Side-chain changes in a minibinder against the ferric uptake regulator

The surface we are looking at is a long beta strand and the loops around it, mixing leucines and aromatic rings with charged side chains. It belongs to our target, a Fur-family ferric uptake regulator from Pseudomonadota, and a 65-residue minibinder covers it by laying a strand of its own alongside. Every structure here is computed, and every effect comes from comparing predicted interfaces, with nothing measured.

Here is the target: MTQASPLPGNESTARSLLQQAQGRATPARVGVLGILLNANAALSHQEIEQTVHQQGLSVDRVTLYRALDWLVEQGLAHKIAGADRTWRYNAQAGTPHQHAHFHCKQCEQVFCLETLQPTLLFALPEGYRIDEVELNLQGLCPNCAKLL

And here is the starting binder: SIKLQIVVLADLEGRVKETIIREHISEKEIEEAYRKAQENNKVKIIFESEGYLVESVSVRLKIRR

A model of the two together, with the target as the first chain:
Amino acid sequence: MTQASPLPGNESTARSLLQQAQGRATPARVGVLGILLNANAALSHQEIEQTVHQQGLSVDRVTLYRALDWLVEQGLAHKIAGADRTWRYNAQAGTPHQHAHFHCKQCEQVFCLETLQPTLLFALPEGYRIDEVELNLQGLCPNCAKLL
Amino acid sequence: SIKLQIVVLADLEGRVKETIIREHISEKEIEEAYRKAQENNKVKIIFESEGYLVESVSVRLKIRR
């Protein structure tokens, strides 16, 4: 019997990250984290379920939800409010201090701007520090912008 | 590649008053944008950086003493 595996290279990375977090590398955790690592945009729960099915991973819905919740709790995934009022998820490989997301009005995808790495300038009184920054940008992504 | 410079003007409770995104922002431009944002609430920055067209920005800050 052959079990469909996650995309090449991402399963190995997912297992390494799970071991670093001292978590069990269950098929659900490995599969879901691998899907998120390979995605180029934040995925809704439905999109994750569809990808799990397409890859032939044997993960029921309850187990998938539990894996996602655990990944977010451990800081391996980030939960984002989408423009369509659904939750979306991506793998969290960067620092938690900056969370920059771009919401495309046309295709409704959410992109992580860590690859753009915006420079932030803050004017704070002495003795204050920023604990967390969440940036939400809206407009047209490159694919949709070039269709104009 | 182009780096975005984002200026966030917030009060001590961490409520965001204005956000400005440009490739280069002078100190005078920051002050002027802050004043305009307070008066008009219409500042919208649209630019292309690596193919993205940015129409609006929303920022949430958590600030600790």

Each step mutates the template, meaning the best design so far. Residues numbered up to 65 are the binder's, and those above 100 are the target's.

1. We begin with Leu12→Asn, which is predicted to make the binder hold the target no differently. Leu12 sits in a loop and rests against the target's Pro125, whereas the polar asparagine finds no lasting partner. That small hydrophobic contact seems dispensable, and the template stays.

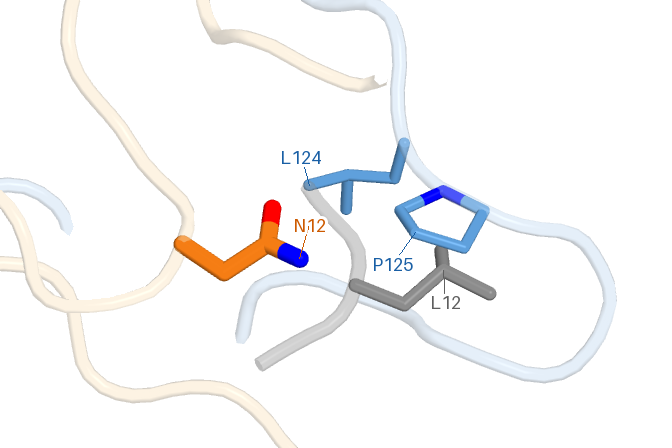
Leu12→Asn beside target Leu124 and Pro125, with the old side chain gray, the new one orange and the target's residues blue. Only one of the repeated predictions is pictured each time, with dashes for its possible hydrogen bonds; the text follows the consensus of the predictions, so the two can differ.

2. For Tyr52→Leu + Glu55→Leu, no effect on affinity is expected. The loop tyrosine lies against the target's Phe102, Phe111, Leu113, Cys141 and Pro142, of which leucine reaches only Phe102 and Pro142. In the binder's fourth strand, position 55 loses its salt bridge to Lys105 but keeps its backbone hydrogen bond to Gln138, and nearby Leu53 leaves Ala145. The contacts don't explain why these losses cost so little. We keep the template.

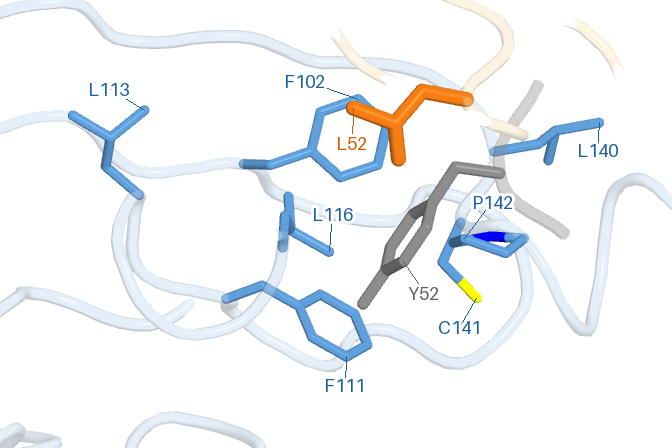
Tyr52→Leu among target Phe102, Phe111, Leu113, Cys141 and Pro142.

3. In this binder, Ile63→Val boosts predicted binding. Both side chains lean on the target's Tyr128 from the end of the fourth strand. Valine keeps the branched shape that suits a strand and, being a carbon smaller, may fit more easily, though the contacts reveal no cause. Val63 enters the template.

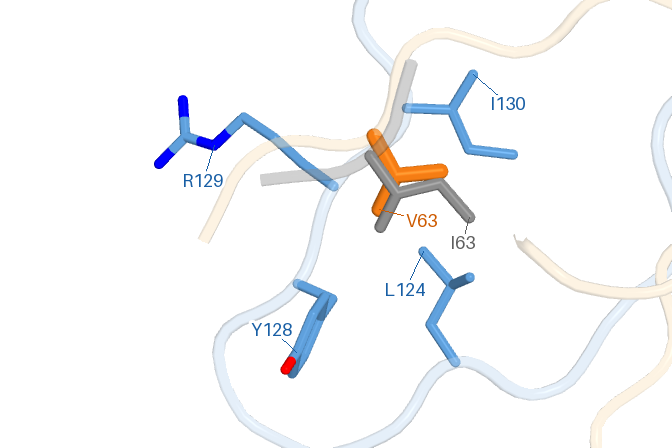
Ile63→Val near target Leu124, Tyr128, Arg129 and Ile130.

4. With Leu12→Met, the binder is modelled to bind about as well as before. The flexible methionine stays on the target's Pro125 and trades Leu124 for Tyr128. Elsewhere, binder Tyr34 moves from Leu121 to Ala123, Ile45 meets Phe122, and Lys44 lets go of Leu121. Gains and losses may simply cancel, and Leu12 stays.

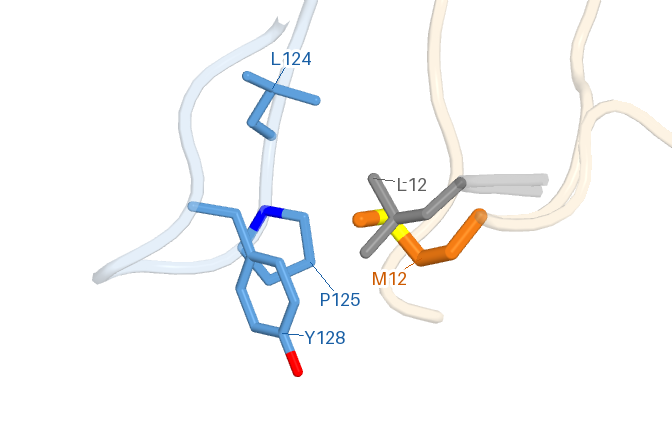
Leu12→Met beside target Leu124, Pro125 and Tyr128.

5. The computed effect of Val57→His on affinity is detrimental. Valine, in the fourth strand, sits snugly against the target's Leu137, while histidine only grazes Leu137 and Asn136. A polar ring is probably a poor partner for that leucine. New contacts from binder Ile6, Tyr34 and Asn41 do not make up the difference, so we keep valine.

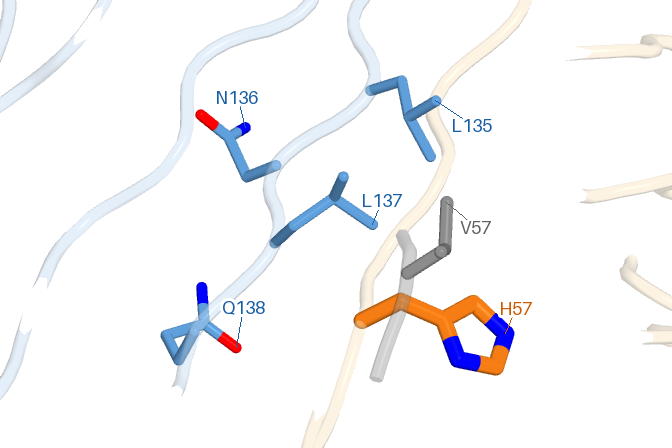
Val57→His opposite target Leu135, Asn136, Leu137 and Gln138.

6. Next door, Ser58→Pro reduces predicted binding. Serine makes a backbone hydrogen bond with the target's Asn136. Proline has no amide hydrogen to donate and fits badly into a sheet, so it plausibly disturbs the strand pairing. This variant cannot be placed reliably on the target, however, so its contacts are unknown. Ser58 stays.

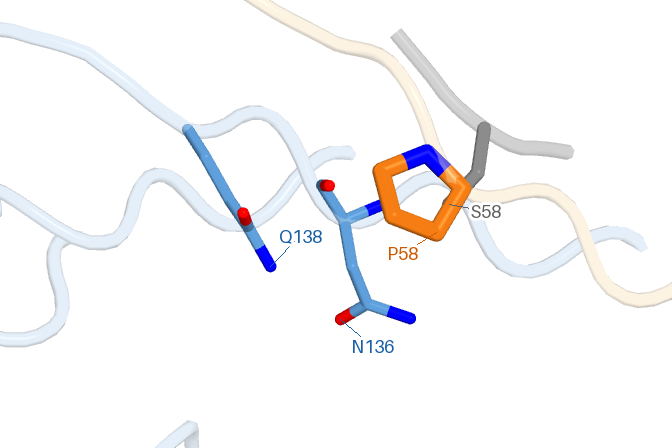
Ser58→Pro with target Asn136 and Gln138.

7. Lys44→Met is predicted to make the binder grip the target far better. In the third strand, either residue forms a backbone hydrogen bond with the target's Leu121 and lies against it. Elsewhere, binder Val43 gains Ile130 while Val59 loses Leu135. An uncharged, greasy side chain likely suits Leu121 better, although such modest contact changes don't fully explain so large a gain. Met44 joins the template.

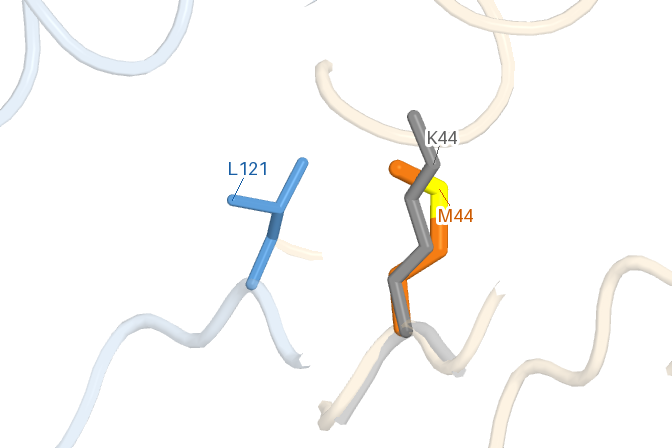
Lys44→Met beside target Leu121.

8. From Glu55→Phe + Lys62→Tyr, we expect no effect on affinity. Phenylalanine gives up the salt bridge to the target's Lys105, but still touches that residue and adds Leu140. Tyrosine trades side-chain contact with Asp131 for a hydrogen bond to Glu134. Both positions keep their backbone hydrogen bonds, which may be what matters here. Neither mutation is carried forward.

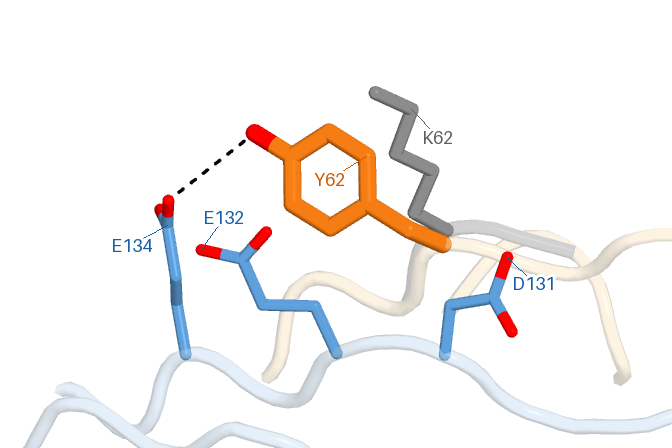
Lys62→Tyr opposite target Asp131, Glu132 and Glu134.

9. In this binder, Asn41→Gly does not alter modelled binding. The loop asparagine only brushes the target's Ala123, and glycine makes no persistent contact. There is apparently little to lose, and the template stands.

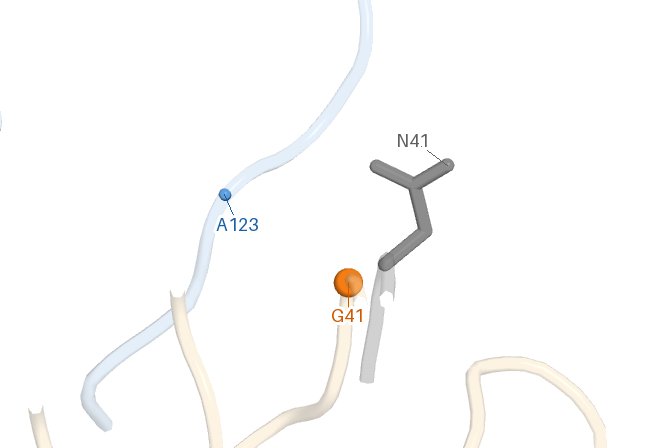
Asn41→Gly near target Ala123.

10. Asn41→Gly + Ile46→Pro makes the binder, as predicted, bind far worse than the template. Ile46, in the third strand, has a backbone hydrogen bond to the target's Thr119, which proline loses. The binder settles into a different position: Met44 loses its bond to Leu121, Val43 leaves Ile130 and Phe47 leaves Pro118, while Val54, Leu61 and Lys62 pick up contacts. Since Gly41 alone is neutral, proline is the likely cause, presumably by breaking this strand's pairing with the target. We discard the pair.

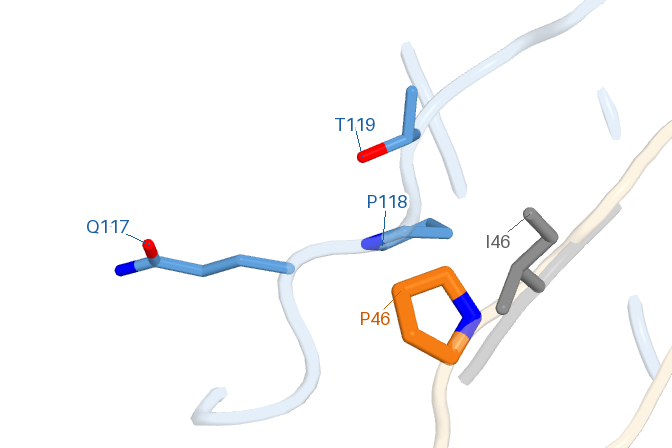
Ile46→Pro beside target Gln117, Pro118 and Thr119.

11. The expected effect of Gln38→Lys + Lys42→Trp on affinity is negligible. Gln38, in the binder's helix, rests on the target's Ala123, and lysine drops that contact. At loop position 42, a faint touch on Ala123 becomes an equally faint one on Leu121 and Phe122. Both positions look peripheral, and the template is unchanged.

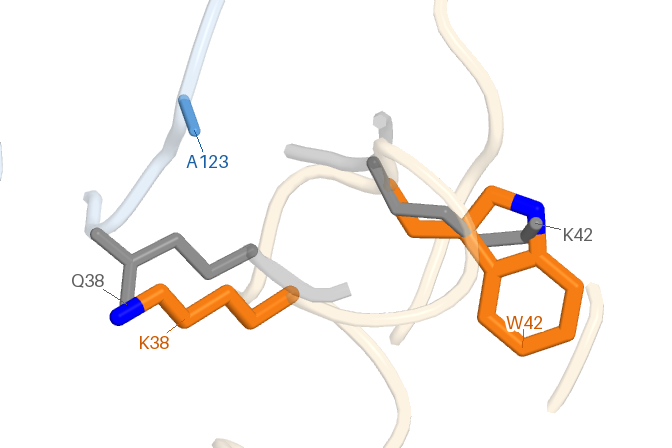
Gln38→Lys + Lys42→Trp near target Ala123.

12. Lys42→Trp + Ser49→Ile boosts computed binding. Tryptophan skims the target's Leu121 and Phe122 as well as Ala123. In the third strand, serine just reaches Leu116, whereas isoleucine also lightly meets Phe102, Leu113 and Leu137. Binder Val54 gains Leu137, and Leu12 loses Pro125. Wider hydrophobic coverage is a reasonable explanation, but neither mutation is tested alone, so the credit goes to the pair. Both enter the template.

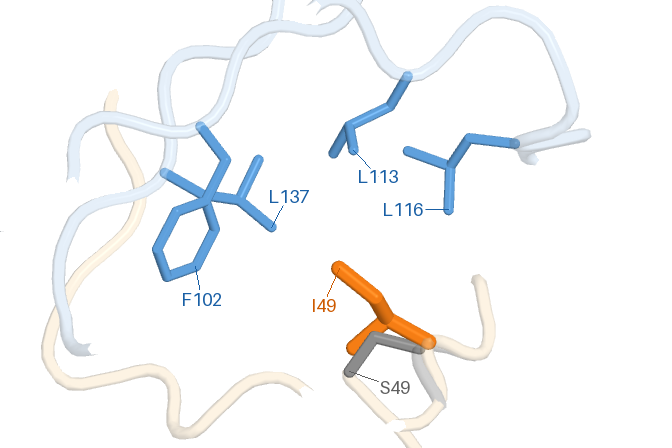
Ser49→Ile among target Phe102, Leu113, Leu116 and Leu137.

13. With Asn41→Gly + Leu53→Ile, the binder is predicted to bind no differently. Glycine again gives up a glancing contact with the target's Ala123. Isoleucine does the loop leucine's job, bonding to the backbone of Leu140 and nestling against Leu140 and Ala145, though neighboring Tyr52 loses Phe111. The two isomers seem interchangeable here, and we keep the template.

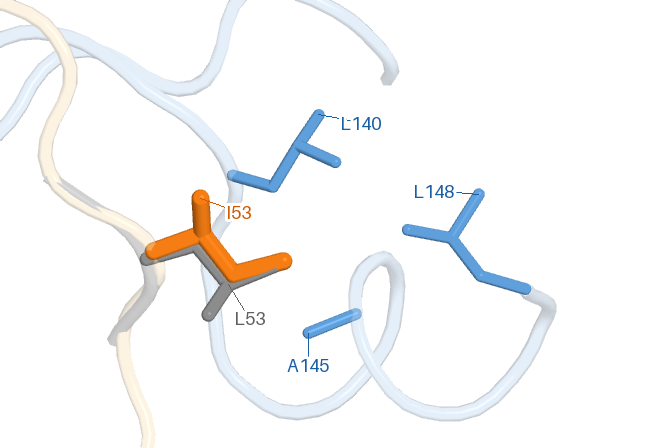
Leu53→Ile beside target Leu140, Ala145 and Leu148.

14. For Val43→Tyr, the modelled effect on affinity is detrimental. From the third strand, valine touches both Phe122 and Ile130 on the target, and tyrosine keeps only Phe122. Binder Val57 also loses Leu137, and Lys62 no longer leans on Asp131. The ring may be too bulky for this spot, loosening the fit further along. Val43 stays.

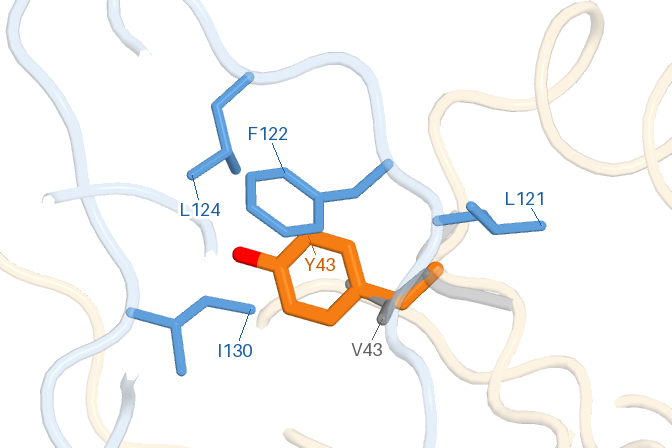
Val43→Tyr among target Leu121, Phe122, Leu124 and Ile130.

15. In this binder, Tyr52→Trp does not alter predicted binding. Tryptophan covers the same target residues as tyrosine: Phe102, Phe111, Leu113, Cys141 and Pro142. The larger ring appears to fit without adding anything, so tyrosine remains.

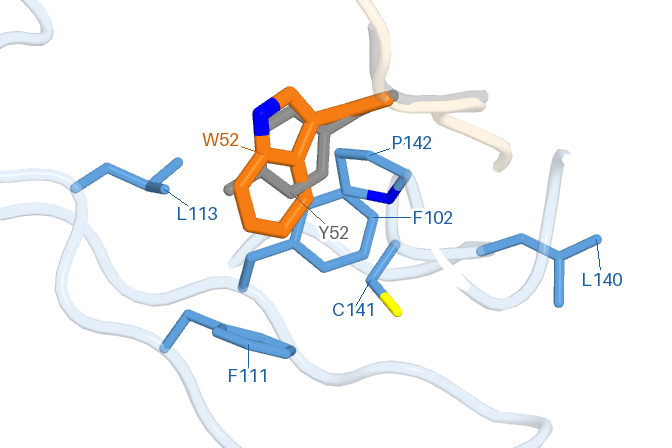
Tyr52→Trp among target Phe102, Phe111, Leu113, Cys141 and Pro142.

16. Asn41→Lys is expected to leave the binder holding the target much as before. The slight contact with the target's Ala123 disappears, and lysine finds no stable partner. As with glycine, this suggests that the position contributes little, and the template stands.

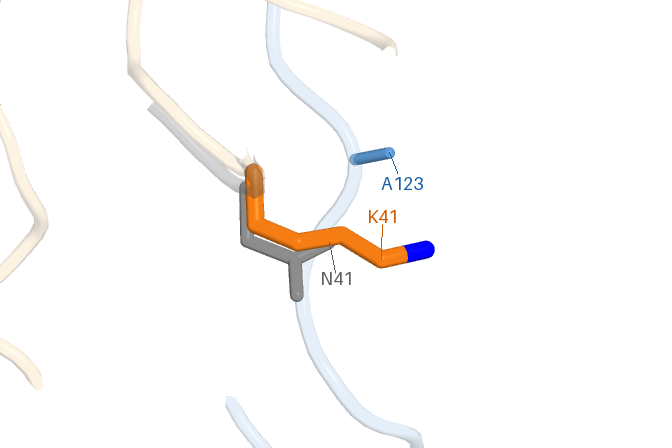
Asn41→Lys near target Ala123.

The best design overall is therefore the template from step 12. It carries Lys42→Trp + Lys44→Met + Ser49→Ile + Ile63→Val, its interface is modelled with confidence, and it is predicted to bind far better than the start.

Here is its sequence: SIKLQIVVLADLEGRVKETIIREHISEKEIEEAYRKAQENNWVMIIFEIEGYLVESVSVRLKVRR

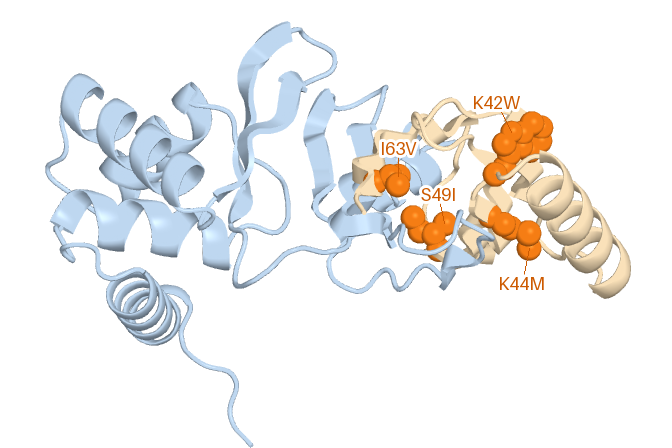
The whole final complex, with the target pale blue, the binder pale orange and the side chains that differ from the start as orange spheres.

So what does this target want from a binder? The predictions favor backbone pairing along two strands. The binder's fourth strand and the loop before it run along the target from Arg129 to Leu140, while positions 44 and 46 of its third strand bond to Leu121 and Thr119.

For side chains, they favor hydrophobic residues of fitting size: methionine at 44 against Leu121, and compact valines at 43 against Phe122 and Ile130, at 57 against Leu137, and at 63 against Tyr128. Trp42 and Ile49 are favored together. Position 52 covers a broad hydrophobic patch and seems to accept several large nonpolar side chains, while 12, 41, 55 and 62 tolerate quite different chemistry in the variants tried. What the predictions advise against is proline in the pairing strands, a polar ring at 57 and a bulky one at 43.